# A minibinder against a HEPN domain-containing protein

The binder covers a mostly helical surface of a HEPN domain-containing protein from Myxococcota, where nonpolar side chains lie among charged ones. All structures and outcomes here are computed predictions, and none is an experimental measurement.

Target sequence: MPSHEVWAAAFAKQARSDWAVYQRLTAAGEADCHSLHYLQMACEKIAKAYRIRDLDADIDELMRHHVGFARFVRAFLLSPALRQDFQGQAARLQAIVADASKLAREIERLAPAVDREGRLDNAEYPWPAGDDVIVPCDYDFPNLSLLTAARGRALLKLIRRAMEDFEQLRIQ

Starting binder, 66 residues: NFEDLSPEERRRQREEDAQRDQDWHFLTLLQLRRYSGYDDAQLERSAAEMGMTPAQFAAAMAELDA

Computed backbone of the complex, before any changes:
């Protein structure tokens, strides 16, 4: 079994690659489901990279799961470095974490296996809506509209930073 | 059945939303400067990419420098 360091670096590298595709698809004006699919994959993989390296996560168990990004975002925003920067401003940081967690869970739900009992909309497979079938390539993903708002743009900037600065940043 | 917010409730909501946006902007610029080594020109470009107005950027930088 390769080391935790080797696995973490591999997940971070693949996350950056998926993120680059997400950006290219967005810039090209492709259907939202395609760009969001790569966003979800990038987010999932960077969360795994940090969990493997910083939390000593069980790699075999982690490979079977598609959730964990919202948990990562919370841990990333409450890291000792970030808490130190917000010393004396805990309420501001807590509100940001609540916003980020909500958006992060919406990104997680883009994977078709996540939250099947509560939400059927996803980036990959058609789903039933009453007598209709909704096709992802025709869907506008209204629950992710905040990704284009101020807090969504800021969150995406921080997620990209988590990928680019993986060697310098820690969540523990 | 639409729920109407009073004028006072709408004002409070807008103030809370604006403060939340400013908190996000401050956190993001702080992270870029302190942990990614961005200089002021890089911070200004990042702020523009995030959709910050010049006034919002000036306010965030004033808080960051305090």
């Amino acid at each position: 079994m390769p080391s935790h360091e080797v696995w973490a670096a591999a997940f971070a590298k693949q996350a950056r690659s998926d993120w680059a595709v997400y950006q290219r698809l967005t810039a090209a004006g492709e259907a939202d489901c395609h760009s969001l699919h790569y966003l979800q994959m990038a987010c999932e993989k960077i969360a795994k990279a940090y969990r493997i390296r910083d939390l000593d996560a069980d790699i075999d168990e982690l490979m079977r799961h598609h959730v964990g990004f919202a948990r990562f975002v919370r841990a990333f925003l409450l890291s000792p470095a970030l808490r130190q920067d917000f010393q004396g401003q805990a309420a501001r940081l807590q509100a940001i974490v609540a916003d980020a967690s909500k958006l992060a869970r919406e990104i997680e739900r883009l994977a078709p296996a996540v939250d099947r009992e509560g939400r059927l909309d996803n980036a990959e497979y058609p789903w039933p809506a009453g007598d209709d079938v909704i096709v992802p390539c025709d869907y506008d993903f209204p629950n992710l509209s905040l990704l284009t708002a101020a807090r969504g743009r800021a969150l995406l900037k921080l997620i990209r930073r988590a990928m680019e600065d993986f060697e310098q940043l820690r969540i523990q | 059945n639409f729920e109407d917010l009073s004028p006072e409730e709408r004002r409070r909501q807008r103030e809370e939303d604006a403060q939340r946006d400013q908190d996000w902007h401050f956190l993001t610029l702080l992270q870029l400067r302190r942990y990614s080594g961005y200089d002021d020109a890089q911070l200004e470009r990042s702020a523009a990419e995030m959709g910050m107005t010049p006034a919002q950027f000036a306010a965030a930088m004033a808080e960051l420098d305090a």

The binder's helix 1 lies across target residues including F86, I96, A154 and L158. Its helix 2 meets target K157, and its helix 3 reaches target R92. Every replacement is in the binder, and each mutant is built from and compared with the baseline, the best design so far.

## Helix 1 and the central surface

Q: Before I order F to W at position 26, S to P at position 46 and E to F at position 63, do they hurt binding?

A: Yes, predicted binding suffers badly, and the model cannot place the mutant reliably. In the baseline, binder F26 rests on target F86, and binder E63 forms a salt bridge with target R92. Phenylalanine cannot keep that bridge, tryptophan needs more room, and proline may distort helix 2. Any could be responsible.

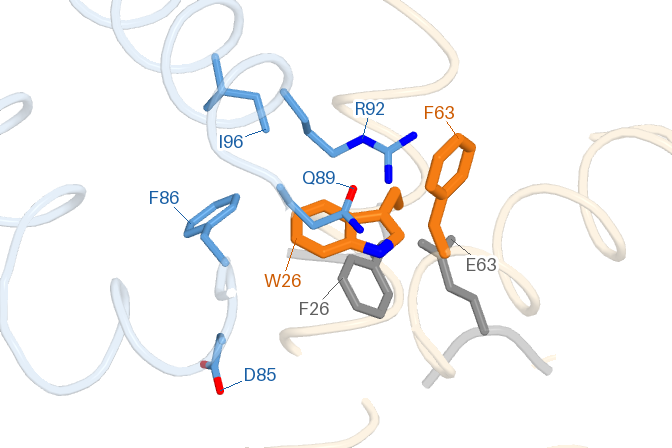
F to W at position 26 and E to F at position 63 near target F86 and R92, with old side chains gray, new ones orange and target residues blue. The close-ups each come from a single predicted structure, whose polar contacts are dashed; the text follows the consensus of the predictions, so the two can differ.

Q: Evaluate the effect on affinity of D to E at positions 21 and 23, with Q to M at position 31.

A: Predicted affinity falls sharply, with no dependable binding arrangement. The binder's aspartates pair with target R151 and R92, while its Q31 touches target L82 and L158. Glutamate keeps the charge but reaches farther, which might spoil the geometry, though methionine could also be the cause.

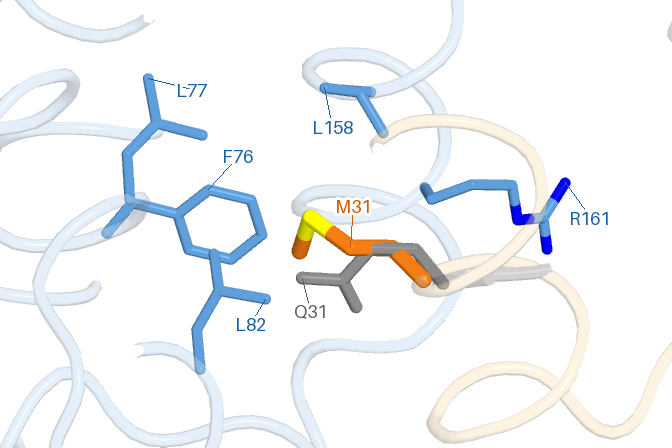
Q to M at position 31 beside target L82, L158 and R161.

Q: Does the binder bind better with D to Q at position 23, W to I at position 24 and L to A at position 27?

A: No, it is predicted to be much worse, and its placement becomes uncertain. Binder W24 lies among target I96, A100, R151, A154 and L155 and hydrogen-bonds to target D99. Binder L27 covers target F86 and I96. Shrinking both probably hollows out the interface, while glutamine removes the charge facing target R92.

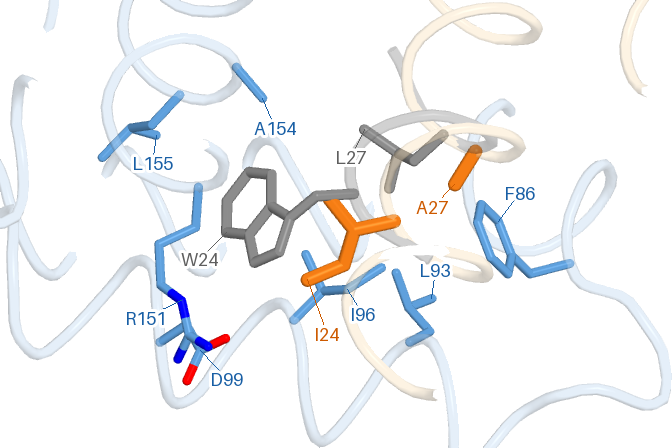
W to I at position 24 and L to A at position 27, laid onto the baseline's pose near target F86, I96 and D99.

Q: Is binding harmed by F to Y at position 2, R to E at position 14 and L to R at position 30?

A: No, the prediction is essentially neutral, and the baseline stays. Binder positions 2 and 14 make no lasting contact. Arginine keeps leucine's contact with target D85 and adds a salt bridge, perhaps worth little because water competes for both charges.

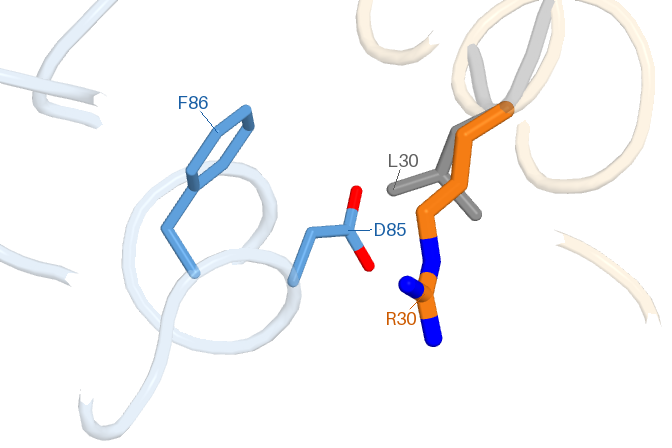
L to R at position 30 beside target D85 and F86.

Q: How does T to V at position 28 affect affinity?

A: Predicted affinity increases, and this mutant becomes the baseline. Valine keeps threonine's contacts with target K157 and L158 and adds target A154. The side chains are similar in shape, so the gain likely comes from putting a methyl in place of a hydroxyl against nonpolar surface.

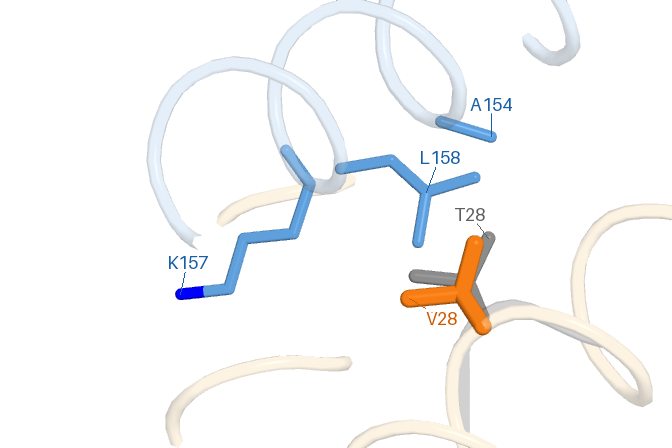
T to V at position 28 against target A154, K157 and L158.

## The end of helix 1 and its neighbors

Q: Is binding better with Q to I at position 31, S to L at position 36 and S to D at position 46?

A: Yes, it is predicted to be better, and all three carry forward. Binder I31 gives up a hydrogen bond to target R161 but adds target F76 to its contacts with L82 and L158. Binder L36 trades hydrogen bonds for packing against target R161, D165, Q168 and L169. Binder D46 turns a hydrogen bond with target K157 into a salt bridge. Each is plausible as a contributor, but none is tested alone.

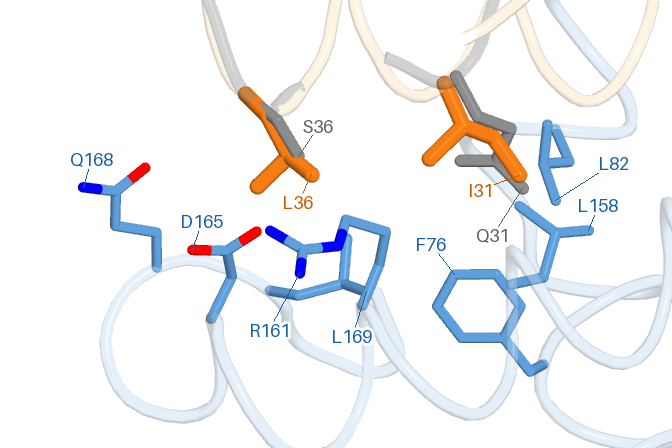
Q to I at position 31 and S to L at position 36 near target F76, L158, D165 and L169.

Q: Would W to Y at position 24, V to D at position 28 and Y to L at position 35 hurt binding?

A: Yes, severely in the prediction, which finds no convincing complex. Tyrosine may underfill the space around binder W24, and aspartate brings a charge against target A154 and L158. Leucine cannot reproduce binder Y35's hydrogen bonds to target D85 and the backbone of target A81 and L82.

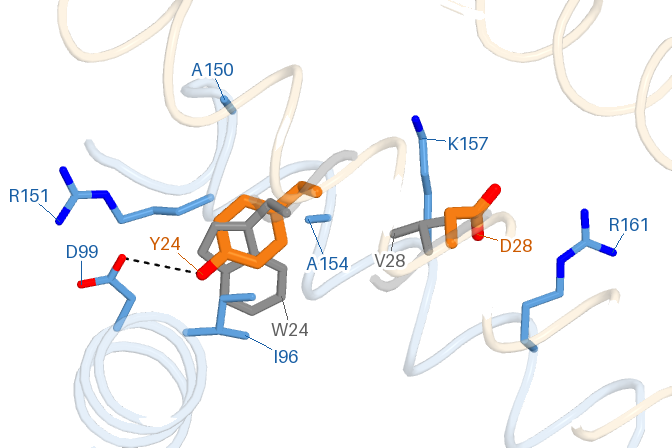
W to Y at position 24 and V to D at position 28 near target I96, D99, A154 and K157.

Q: Evaluate D to R at position 4, F to Y at position 26 and Y to S at position 35.

A: Predicted affinity drops steeply. Binder position 4 stays clear of the target. Binder Y26 leaves target F86 and only grazes R92, while binder S35 loses all of tyrosine's packing and hydrogen bonds. Either loss could explain the drop.

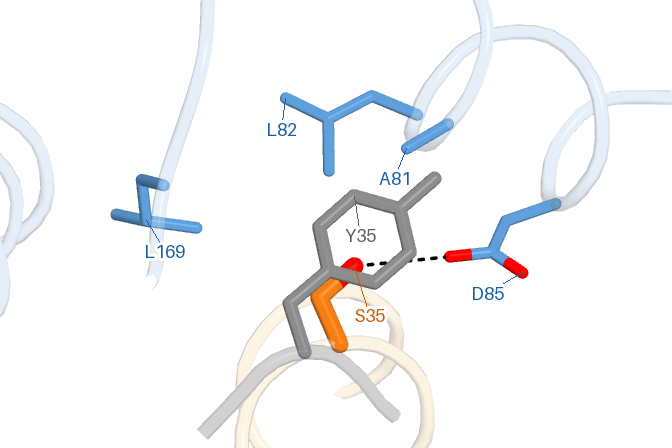
Y to S at position 35 beside target A81, L82, D85 and L169.

## The rim and the residues behind it

Q: Does the binder do better with R to Q at position 10, Q to H at position 22 and A to V at position 60?

A: Yes, predicted binding improves, and all three join the baseline. Binder positions 10 and 60 have no steady contact, and position 22 only brushes target R92 before and after. Elsewhere, binder L27 gains target L82 and binder F26 loses target R92. The contacts do not explain the improvement.

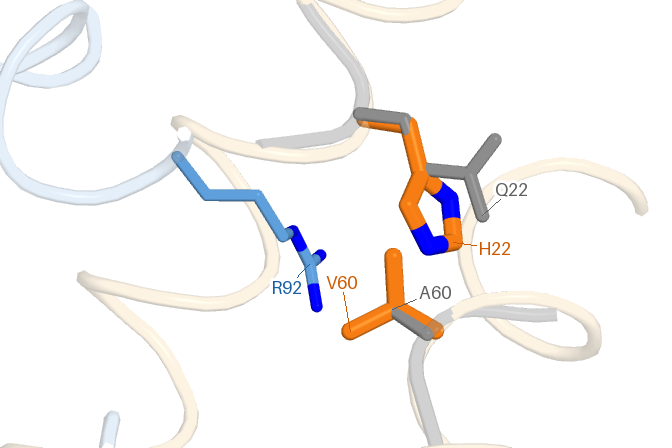
Q to H at position 22 and A to V at position 60, with target R92.

Q: Before I order L to Y at position 30, D to T at position 46 and E to D at position 63, is there a cost to binding?

A: No, the prediction is about level, so the baseline stands. Binder Y30 adds packing on target L82 and F86 and a hydrogen bond to D85. Binder T46 loses the salt bridge to target K157, while binder D63 keeps the one to target R92. Gains and losses may cancel.

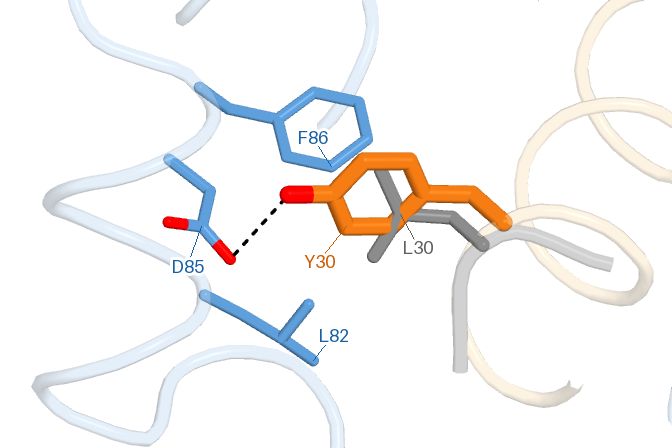
L to Y at position 30 against target L82, D85 and F86.

Q: What happens to affinity with F to E at position 26, L to F at position 27 and L to R at position 30?

A: Predicted affinity decreases. Binder E26 exchanges target F86 for a salt bridge with R92, and binder F27 reaches target L93 but loses L82. Binder R30 touches target D85, this time without bridging. Since that arginine was tolerated earlier, positions 26 and 27 are the likelier causes.

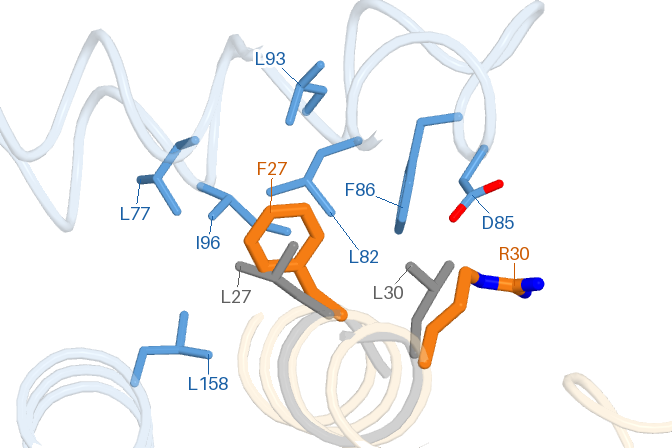
L to F at position 27 and L to R at position 30 near target L82, D85, F86 and L93.

Q: Is binding better with L to V at position 36, Y to L at position 38 and E to L at position 63?

A: No, it is predicted to be about the same, and the baseline is kept. Binder V36 still touches target D165 and L169, and binder L38 packs against target R161 where tyrosine hydrogen-bonded. Binder L63 loses target R92. That salt bridge seems dispensable, although new ones to target R151 and R161 may compensate.

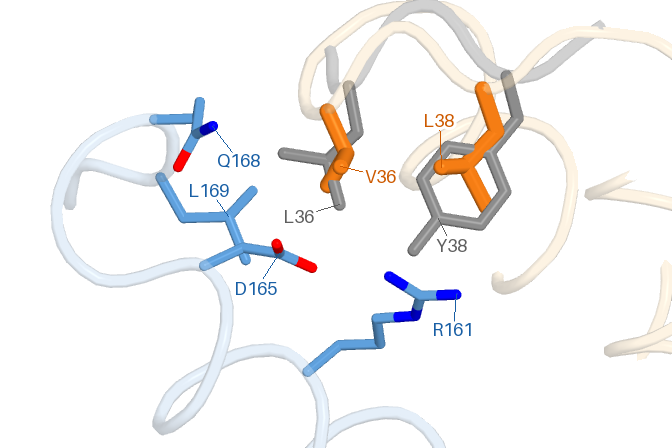
L to V at position 36 and Y to L at position 38 near target R161, D165 and L169.

## The target's basic edges

Q: Do F to T at position 26, L to Y at position 32 and D to Q at position 46 hurt binding?

A: Yes, predicted binding suffers. Binder T26 loses target F86, and binder Y32 touches target R161 as leucine did. Binder Q46 hydrogen-bonds to target K157 in place of the salt bridge. An earlier mutant lost that bridge without a net cost, which points tentatively to position 26.

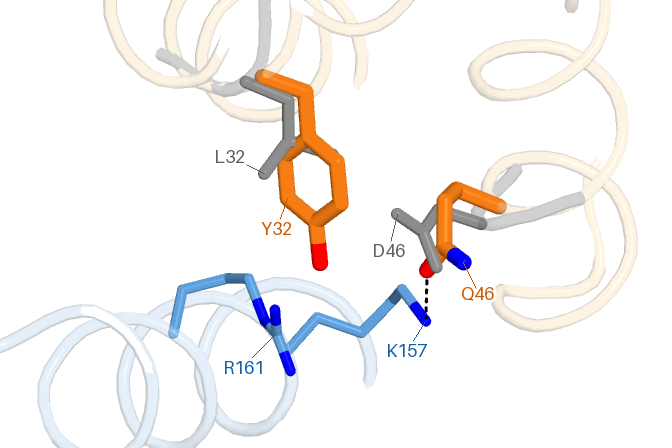
D to Q at position 46 and L to Y at position 32 beside target K157 and R161.

Q: Evaluate H to P at position 25, G to S at position 51 and E to Q at position 63.

A: Predicted affinity decreases greatly. Binder S51 gains a hydrogen bond to target R153, but binder M50 loses its backbone bond there. Binder Q63 lets go of target R92, a loss tolerated before. Position 25 hardly meets the target, yet proline inside helix 1 could distort the main binding helix.

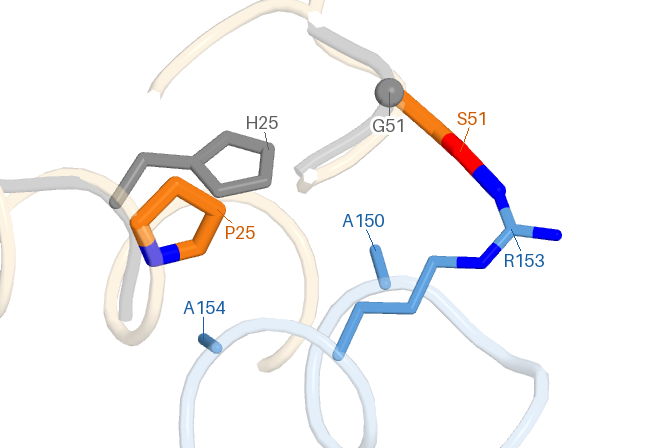
G to S at position 51 and H to P at position 25 near target A150, R153 and A154.

Q: Does the binder bind better with D to N at position 21, F to Q at position 26 and G to A at position 51?

A: No, it is predicted to be worse. Binder N21 adds a hydrogen bond to target R151, and binder A51 packs against target R153. Binder Q26 hydrogen-bonds to target R92 but leaves F86. The new contacts may not repay the lost aromatic packing.

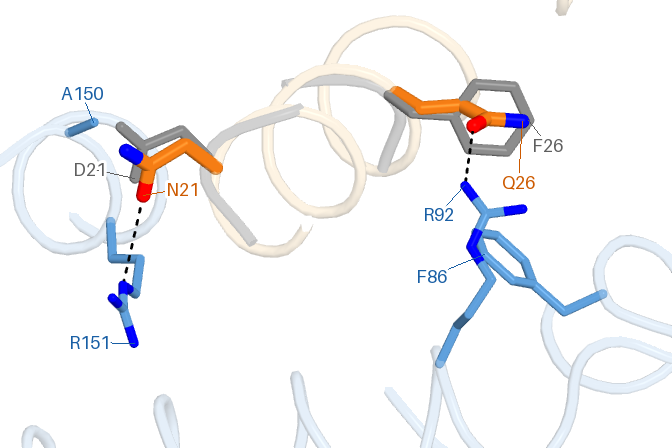
D to N at position 21 and F to Q at position 26 near target F86, R92 and R151.

Q: Would F to N at position 26, E to L at position 49 and E to D at position 63 hurt binding?

A: Yes, predicted binding suffers heavily, and no trustworthy arrangement emerges. Asparagine removes the ring that meets target F86, and leucine cannot keep binder E49's salt bridges to target K157 and R160. Binder D63 was tolerated earlier, so the other two are more suspect.

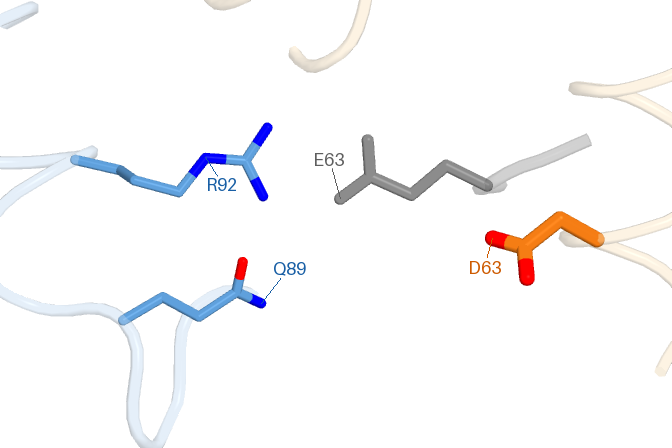
E to D at position 63, laid onto the baseline's pose near target Q89 and R92.

## What this target wants

The best design is predicted to bind far better than the start, with a confidently modelled interface. It carries Q10, H22, V28, I31, L36, D46 and V60.

Final binder: NFEDLSPEEQRRQREEDAQRDHDWHFLVLLILRRYLGYDDAQLERDAAEMGMTPAQFAAVMAELDA

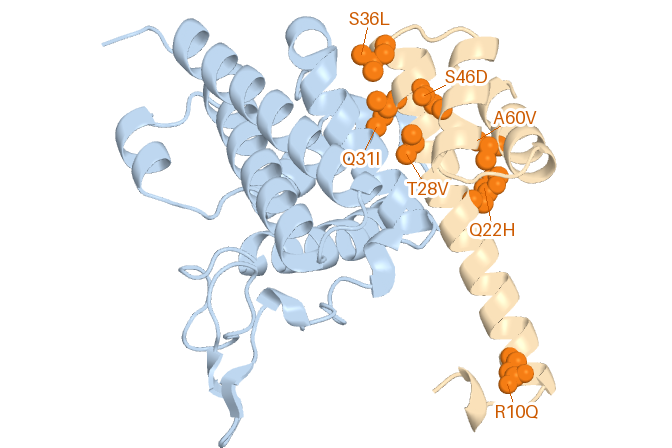
The final complex, with the target pale blue, the binder pale orange and side chains that differ from the start as orange spheres.

The predictions favor a nonpolar stripe along the binder's helix 1: tryptophan at 24 against target I96 and L155, phenylalanine at 26 against target F86, leucine at 27, valine at 28 and isoleucine at 31 around target L158, and leucine or valine at 36. Tyrosine at 35 supplies both packing and hydrogen bonds near target A81 and L82. Only valine at 28 is tested alone, so the other preferences are inferred from combined replacements.

Around this stripe, the best design sets acidic side chains at 23, 46 and 49 against target R92, K157 and R160. Binder positions 30, 38 and 63 appear more forgiving. The predictions argue against shrinking the nonpolar anchors, putting a charge at 28, placing proline in a helix, or trading the phenylalanine at 26 for a polar contact.